# Fitting a minibinder to a fructose transporter subunit

A histidine sits in a loop on the surface of our target, the PTS fructose transporter subunit IIA from Williamsoniiplasma. Around it lie more loop residues and helices bearing both polar and greasy side chains. A 94-residue minibinder meets this site with its first and fourth helices.

Target sequence: MLKKEHIFLNQKFNSKAEILNDIFLKFKKEKVDPVYIDSILEREKLASFYIGNKISIPHGTYEGMQSLKESLILFYHLKNEVIWDGEIVKIVIALAIKPEHQMEVLQNIAVNSMDEEFFEDLINFPTLEKIEQLTSSNE

Starting binder: SQRKIKKIARKFLRIFAENDNPDDNFKRIKKKIKAIFKFVDDEEVKKEFDDLFKKFKKNKKKGDKDLLIIYLIKFLRFFFRKSKKKKKKKKKKQ

This is the structural model for those sequences.
Amino acid sequence: MLKKEHIFLNQKFNSKAEILNDIFLKFKKEKVDPVYIDSILEREKLASFYIGNKISIPHGTYEGMQSLKESLILFYHLKNEVIWDGEIVKIVIALAIKPEHQMEVLQNIAVNSMDEEFFEDLINFPTLEKIEQLTSSNE
Amino acid sequence: SQRKIKKIARKFLRIFAENDNPDDNFKRIKKKIKAIFKFVDDEEVKKEFDDLFKKFKKNKKKGDKDLLIIYLIKFLRFFFRKSKKKKKKKKKKQ
Repeated sequence: MLKKEHIFLNQKFNSKAEILNDIFLKFKKEKVDPVYIDSILEREKLASFYIGNKISIPHGTYEGMQSLKESLILFYHLKNEVIWDGEIVKIVIALAIKPEHQMEVLQNIAVNSMDEEFFEDLINFPTLEKIEQLTSSNE
Repeated sequence: SQRKIKKIARKFLRIFAENDNPDDNFKRIKKKIKAIFKFVDDEEVKKEFDDLFKKFKKNKKKGDKDLLIIYLIKFLRFFFRKSKKKKKKKKKKQ
């Protein structure tokens, strides 16, 4: 689900819009169905993707998830802070998860994000192992 | 403690996913929070919980379940931070 080539460390972006556009391009490159990609903007209209602790989790609607053939995660570690809907963001995790797995993945990220020490370490010293822990279902 | 946080989050999500009786779900959540923090009577905490419940009722449609996860985790993060601050104040008075 999470692959090494889908982890983007120390990225420089100036705005939320730049990050979302990069996500859309990468999802298109990975053959994610346009129905799902368009649904991300639809889902954003309901509420911000910001979940606290400098983390944003862009994802599409439940209906859009039905179009997904494969599950895919794009992980962005930002070099500089970016303002996202009035909040500071350093981690962006874009989800294209099949509906049978989406709730579990979102729960794992959200719950693991509550560990402030782990997140300060992840932000300062990002590694594949730590990023995989963030999205893991259990320890 | 991290394992407990995960279990709490999943339990709260299950309660909100059951939309048979919103008032009962609210009562069950409030009781569980009170057992964990022992200071639920804080006015700021009450306001945040009421706001969470309003968002839950507004977003209980099928496509809104991911929003409930987000709102719940934001509330739990606020709640755990509040608990941590109260422990520090109690320690200073001793």

Every structure and outcome here is a computer prediction, with nothing measured in a lab. Each trial makes substitutions in the best binder so far, called the reference, and is compared with it.

## 1. Gly63Ser

The binder's Gly63, in helix 4, only grazes the target's Tyr62. How does Gly63Ser affect predicted binding?

Result: Favourably, and this becomes the reference. Ser63 rests against Tyr62, so a small side chain probably fills space that glycine leaves empty.

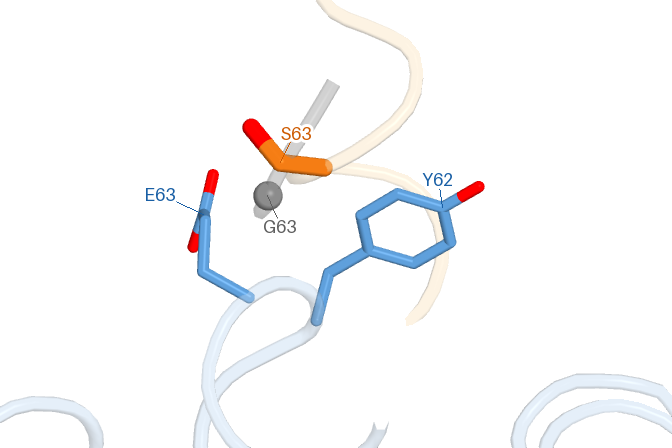
Gly63Ser near the target's Tyr62 and Glu63, with the old side chain gray, the new one orange and target residues blue. Dashes in these pictures mark polar contacts in a single prediction; the text follows the consensus of the predictions, so the two can differ.

## 2. Leu13Tyr/Ile73Arg/Arg77Lys

In helix 1, the binder's Leu13 touches the target's Gln107. In helix 4, Ile73 lies against the target's Ala110 and Met114, while Arg77 hydrogen-bonds to Ser113 and the Ile51 backbone. Is this variant's predicted binding stronger or weaker?

Result: Much weaker. No reliable binding mode emerges. Putting arginine's charge on a nonpolar patch is a plausible cause, though all three substitutions are suspects.

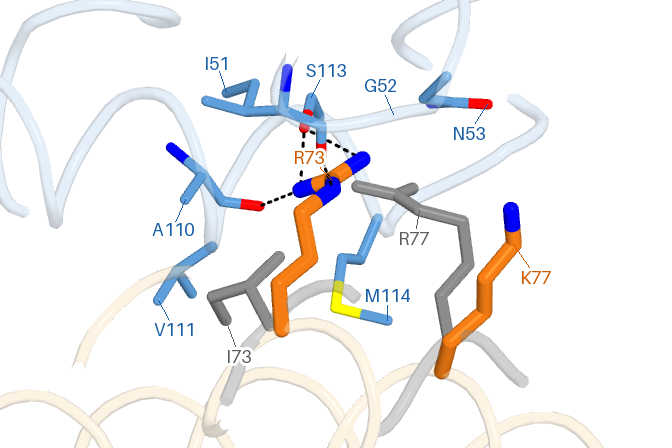
Ile73Arg and Arg77Lys with the target's Ile51, Ala110, Ser113 and Met114.

## 3. Asp66Ile

The binder's Asp66, in helix 4, forms a salt bridge with the target's Arg43 and a hydrogen bond with His59, the loop histidine. Is Asp66Ile expected to bind worse?

Result: Yes, far worse. Ile66 touches the target's His59, Met65, Gln102 and Leu106, but can make neither polar bond. Greasy contact apparently cannot replace a well-placed carboxylate here.

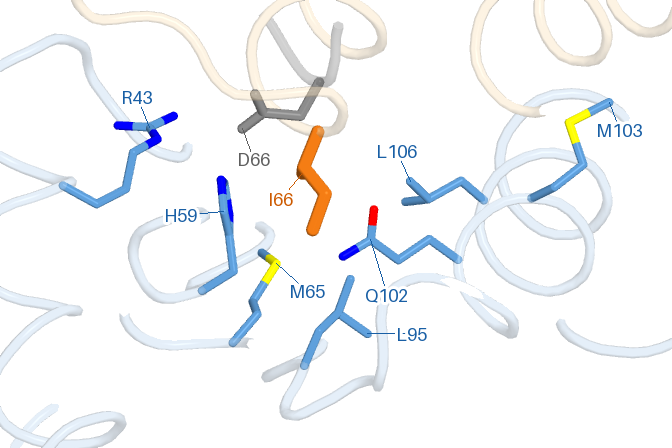
Asp66Ile among the target's Arg43, His59, Met65, Gln102 and Leu106.

## 4. Gln2Lys/Asp66Glu/Leu76Ile

The binder's Gln2 touches the target's Asp115, Asp66 pairs with Arg43 and His59, and Leu76 leans on Met114. Is predicted binding gained or reduced?

Result: Sharply reduced, leaving no dependable placement for the binder. Glutamate keeps the charge but reaches farther, which may spoil the fit. The other two substitutions could also be responsible.

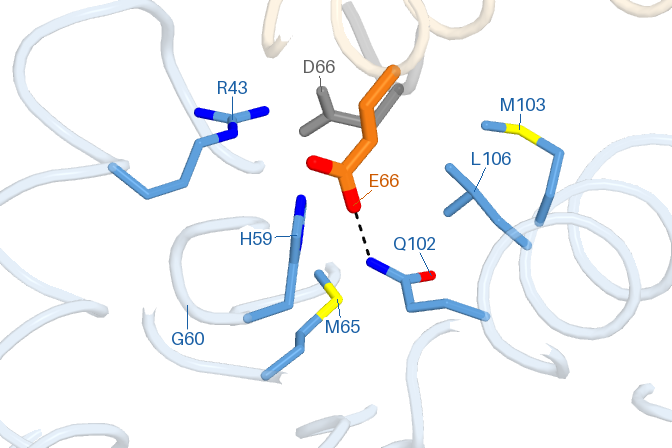
Asp66Glu near the target's Arg43 and His59.

## 5. Gln2Ala/Leu67Ile/Lys84Ile

The binder's Gln2 meets the target's Asp115. In helix 4, Leu67 lies against the target's Arg43 and Leu46, and Lys84 just brushes Glu116. Does this trio leave predicted binding intact?

Result: Yes, and improves it, so all three carry forward. Ala2 still touches Asp115, Ile67 sits on Leu46 and Ala47, and Ile84 has no lasting target contact. Isoleucine may suit that small hydrophobic patch, but its contribution is not isolated.

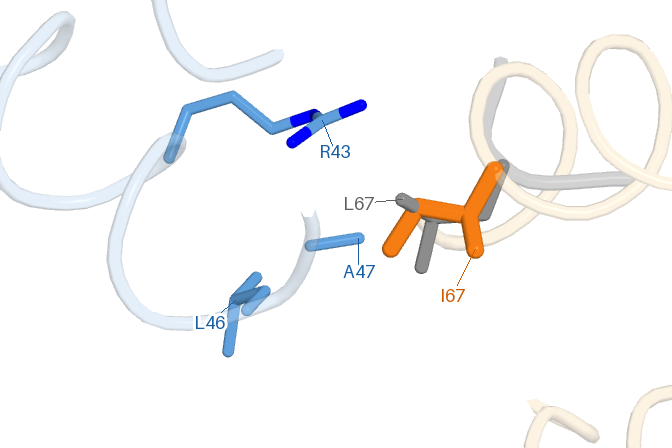
Leu67Ile beside the target's Arg43, Leu46 and Ala47.

## 6. Arg10Tyr/Ile67Val/Lys74Asp

The binder's Arg10 hydrogen-bonds to the target's Asn108 and touches Val111, while Ile67 covers Leu46 and Ala47. Lys74 lies along the target's Tyr50 and Ile51, bonding to the Tyr50 backbone. Keep or toss?

Result: Toss; predicted binding is far worse. Tyr10 preserves the Asn108 bond, but Val67 trades Leu46 for Arg43 and Asp74 loses its hold on the target. Aspartate is probably too short to stand in for lysine, which may explain part of the drop.

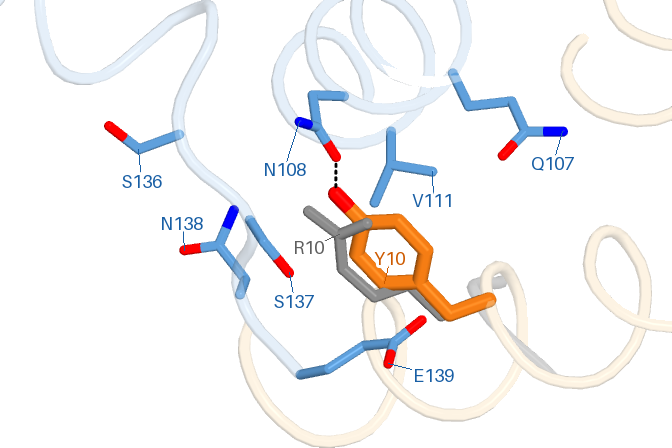
Arg10Tyr near the target's Asn108, Val111, Asn138 and Glu139.

## 7. Ala9Lys/Arg10Lys/Ile73Gly

The binder's Ala9 touches the target's Met114, Arg10 engages Asn108 and Val111, and Ile73 rests on Ala110. What is the predicted effect on binding?

Result: Very unfavourable, with no convincing complex. Glycine removes a hydrophobic side chain and tends to loosen helices, while Lys9 may crowd Met114. Either could contribute, as could losing Arg10.

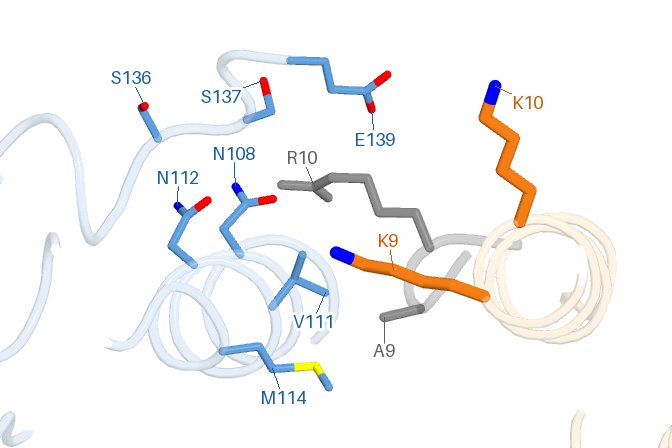
Arg10Lys and Ala9Lys, laid onto the earlier design's pose, near the target's Asn108, Val111 and Met114.

## 8. Arg10Glu/Lys74Arg/Arg77Lys

The binder's Arg10 bonds to the target's Asn108, Lys74 to the Tyr50 backbone, and Arg77 to Ser113 and the Ile51 backbone. Should we expect stronger or weaker binding?

Result: Weaker. Glu10 loses the Asn108 bond, and Arg74 gives up the backbone bond while gaining a salt bridge to the target's Glu87. Lys77 keeps both bonds and adds one to the Gly52 backbone. The new polar links apparently fail to offset the losses.

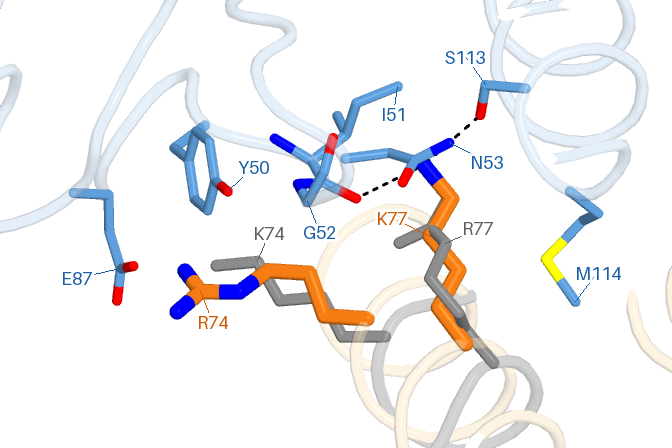
Arg77Lys and Lys74Arg with the target's Tyr50, Ile51, Gly52, Glu87 and Ser113.

## 9. Lys6Leu/Arg10Leu/Lys74Trp

The binder's Lys6 and Arg10 both touch the target's Val111. Arg10 also bonds to Asn108, and Lys74 to the Tyr50 backbone. Is this variant predicted to bind worse?

Result: Yes, much worse, and its position on the target is uncertain. Three flexible, charged side chains become hydrophobic at once, likely sacrificing polar contacts the site needs.

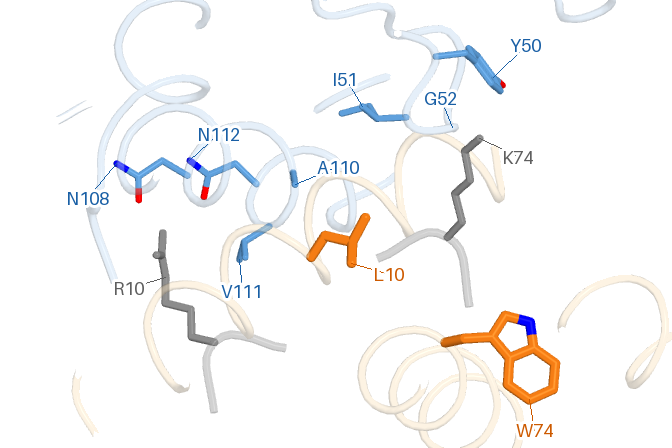
Arg10Leu and Lys74Trp, laid onto the earlier design's pose, near the target's Tyr50, Ile51, Asn108 and Val111.

## 10. Asn59Phe

The binder's Asn59 sits in a loop and makes no consistent target contact. Does Asn59Phe gain or lose predicted binding?

Result: It gains, giving a new reference. Phe59 reaches the target's Leu46, plausibly extending the hydrophobic contact begun by the binder's Ile67.

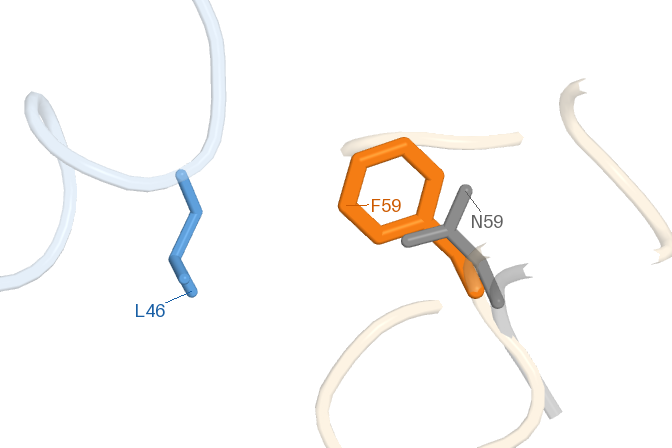
Asn59Phe beside the target's Leu46.

## 11. Lys88Arg

The binder's Lys88, far along helix 4, has no regular partner on the target. Does Lys88Arg leave predicted binding intact?

Result: Yes, essentially untouched, and the reference stays. Arg88 finds no partner either, as might be expected of a like-for-like swap outside the interface.

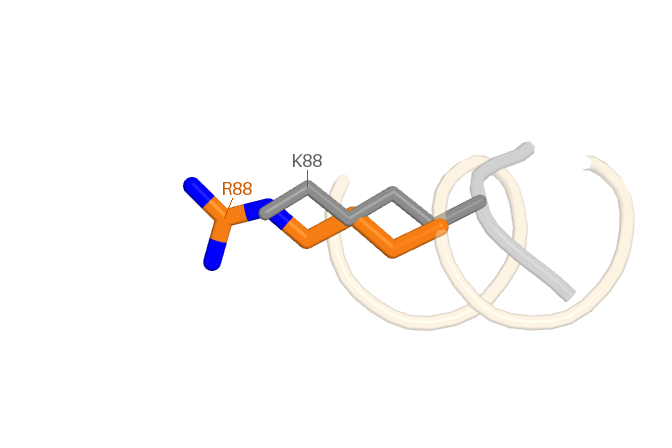
Lys88Arg, with no target residue close enough to draw.

## 12. Ile70Arg

The binder's Ile70, in helix 4, presses on the target's Ile51. Keep or toss Ile70Arg?

Result: Toss; predicted binding falls steeply. Arg70 hydrogen-bonds to the target's backbone at Ser48 and Tyr50 and still touches Ile51, but the binder's Lys74 loses its Ile51 contact. Burying a charge here probably costs more than those bonds repay.

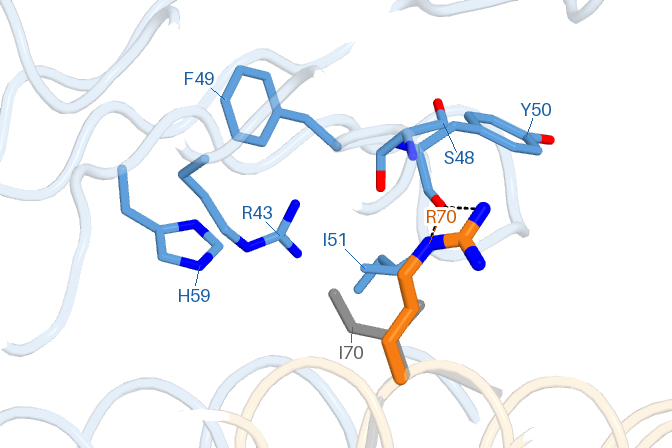
Ile70Arg by the target's Ser48, Tyr50 and Ile51.

## 13. Ser83Ala

The binder's Ser83, in helix 4, makes no stable contact with the target. How does Ser83Ala affect predicted binding?

Result: Neutrally, so the reference stands. Ala83 also stays clear. A hydrogen bond appears between the binder's Lys6 and the target's Asn112, without evident benefit.

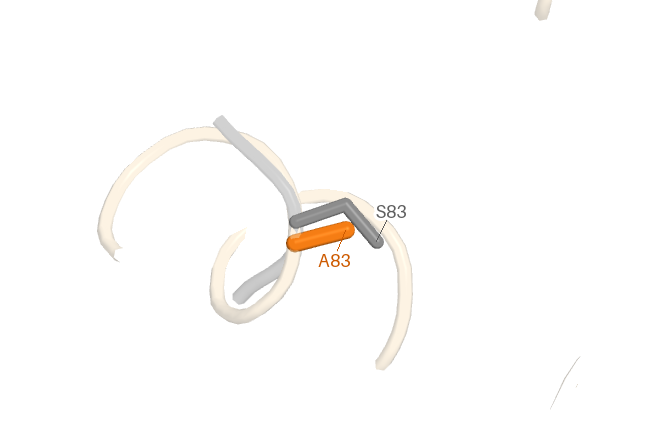
Ser83Ala, with no target residue near enough to show.

## 14. Arg3Tyr/Leu13His/Ile67Val

The binder's Arg3 skims the target's Glu139, Leu13 touches Gln107, and Ile67 meets Arg43, Leu46 and Ala47. Is predicted binding stronger or weaker?

Result: Weaker. His13 reaches the target's Met103 and Glu104 and makes a backbone hydrogen bond with Gln107. However, Tyr3 makes no lasting contact, Val67 loses Arg43, and the binder's Arg10 lets go of Asn108. These losses may outweigh the gains.

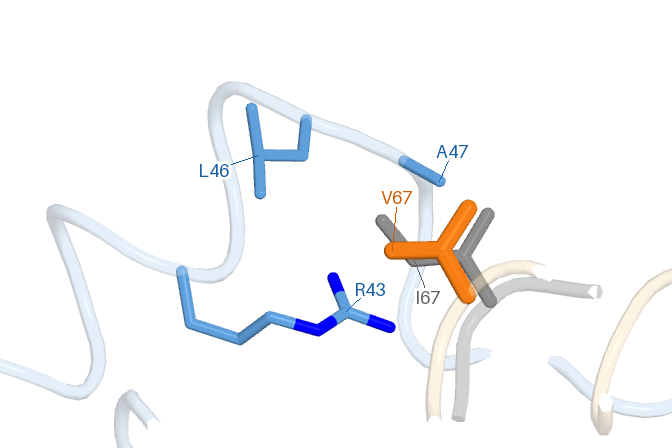
Ile67Val with the target's Arg43, Leu46 and Ala47.

## 15. Ile69Met/Ile70Leu/Arg77Leu

The binder's Ile69 touches the target's Met103 and Gln107, Ile70 touches Ile51, and Arg77 bonds to Ser113 and the Ile51 backbone. Is this variant expected to bind worse?

Result: No, better, and all three join the reference. Met69 adds the target's Leu106, while Leu70 spreads across Phe49, Ile51, His59 and Leu106. Leu77 exchanges hydrogen bonds for packing against Ile51 and Met114. A more continuous hydrophobic face is the likely reason, with the credit belonging to the group.

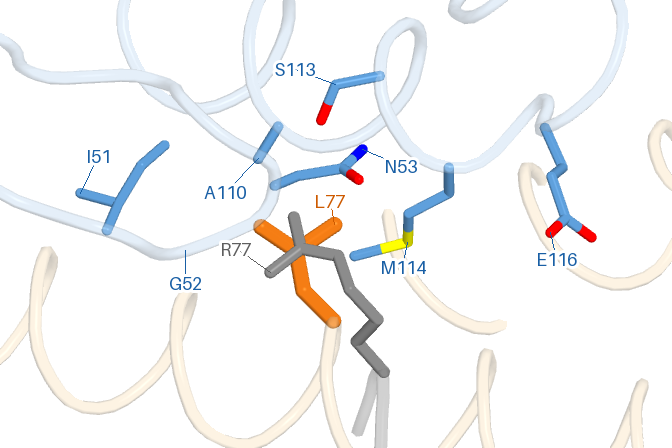
Arg77Leu near the target's Ile51, Ser113 and Met114.

## 16. Phe16Val

The binder's Phe16, in helix 1, has no persistent target contact. Is predicted binding gained or reduced with Phe16Val?

Result: Gained, and the substitution is kept. Val16 has no such contact either, and the binder's Ile5 and Met69 lose touch with the target's Met114 and Gln107, respectively. The contacts do not explain this improvement.

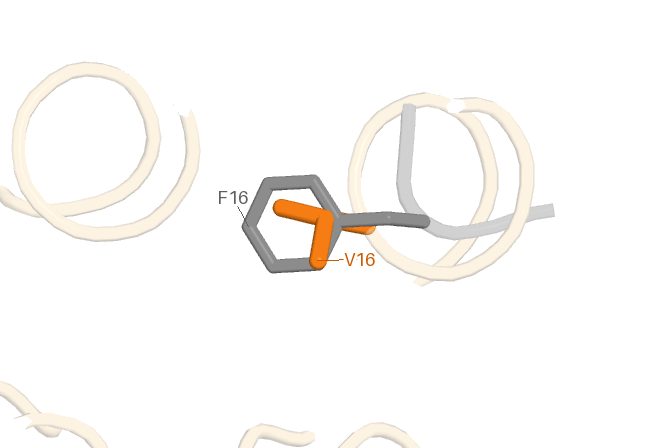
Phe16Val, with no target residue within drawing range.

## What this target wants

The best design comes from trial 16 and is predicted to bind far better than the start, with a confidently modelled interface. It carries Gln2Ala/Phe16Val/Asn59Phe/Gly63Ser/Leu67Ile/Ile69Met/Ile70Leu/Arg77Leu/Lys84Ile.

Final binder: SARKIKKIARKFLRIVAENDNPDDNFKRIKKKIKAIFKFVDDEEVKKEFDDLFKKFKKFKKKSDKDILMLYLIKFLLFFFRKSIKKKKKKKKKQ

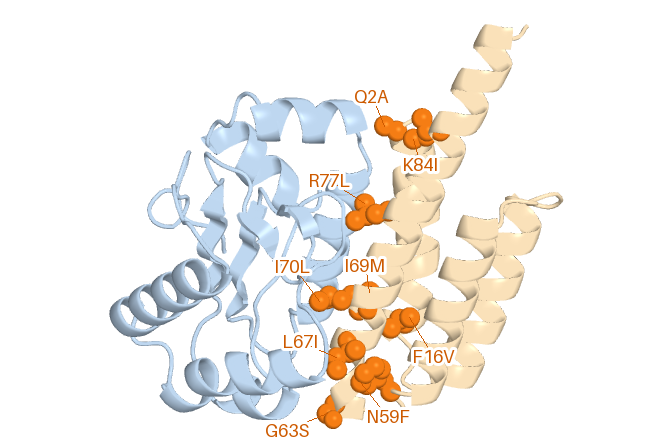
The final complex, with the target pale blue, the binder pale orange and side chains that differ from the start as orange spheres.

The predictions favor a hydrophobic face on helix 4. The binder's Ile67, Met69, Leu70, Ile73, Leu76, Leu77 and Phe80 cover a stretch including the target's Leu46, Ile51, Met103, Leu106, Ala110 and Met114. Within that face, they favor aspartate at binder position 66, paired with the target's Arg43 and His59.

At the edges, they favor serine at binder position 63 against the target's Tyr62, and phenylalanine at 59, though its Leu46 contact does not persist in the final model. They also support keeping the binder's Arg10 by the target's Asn108, and Lys74 along Tyr50 and Ile51. Every variant replacing either one fares worse, but always with other substitutions present.

The clearest things to avoid are isoleucine at binder position 66 and arginine at 70, each damaging on its own in the predictions. Arginine or glycine at 73 is also suspect. Added contacts alone are a poor guide: the predictions favor side chains whose chemistry matches the patch they cover.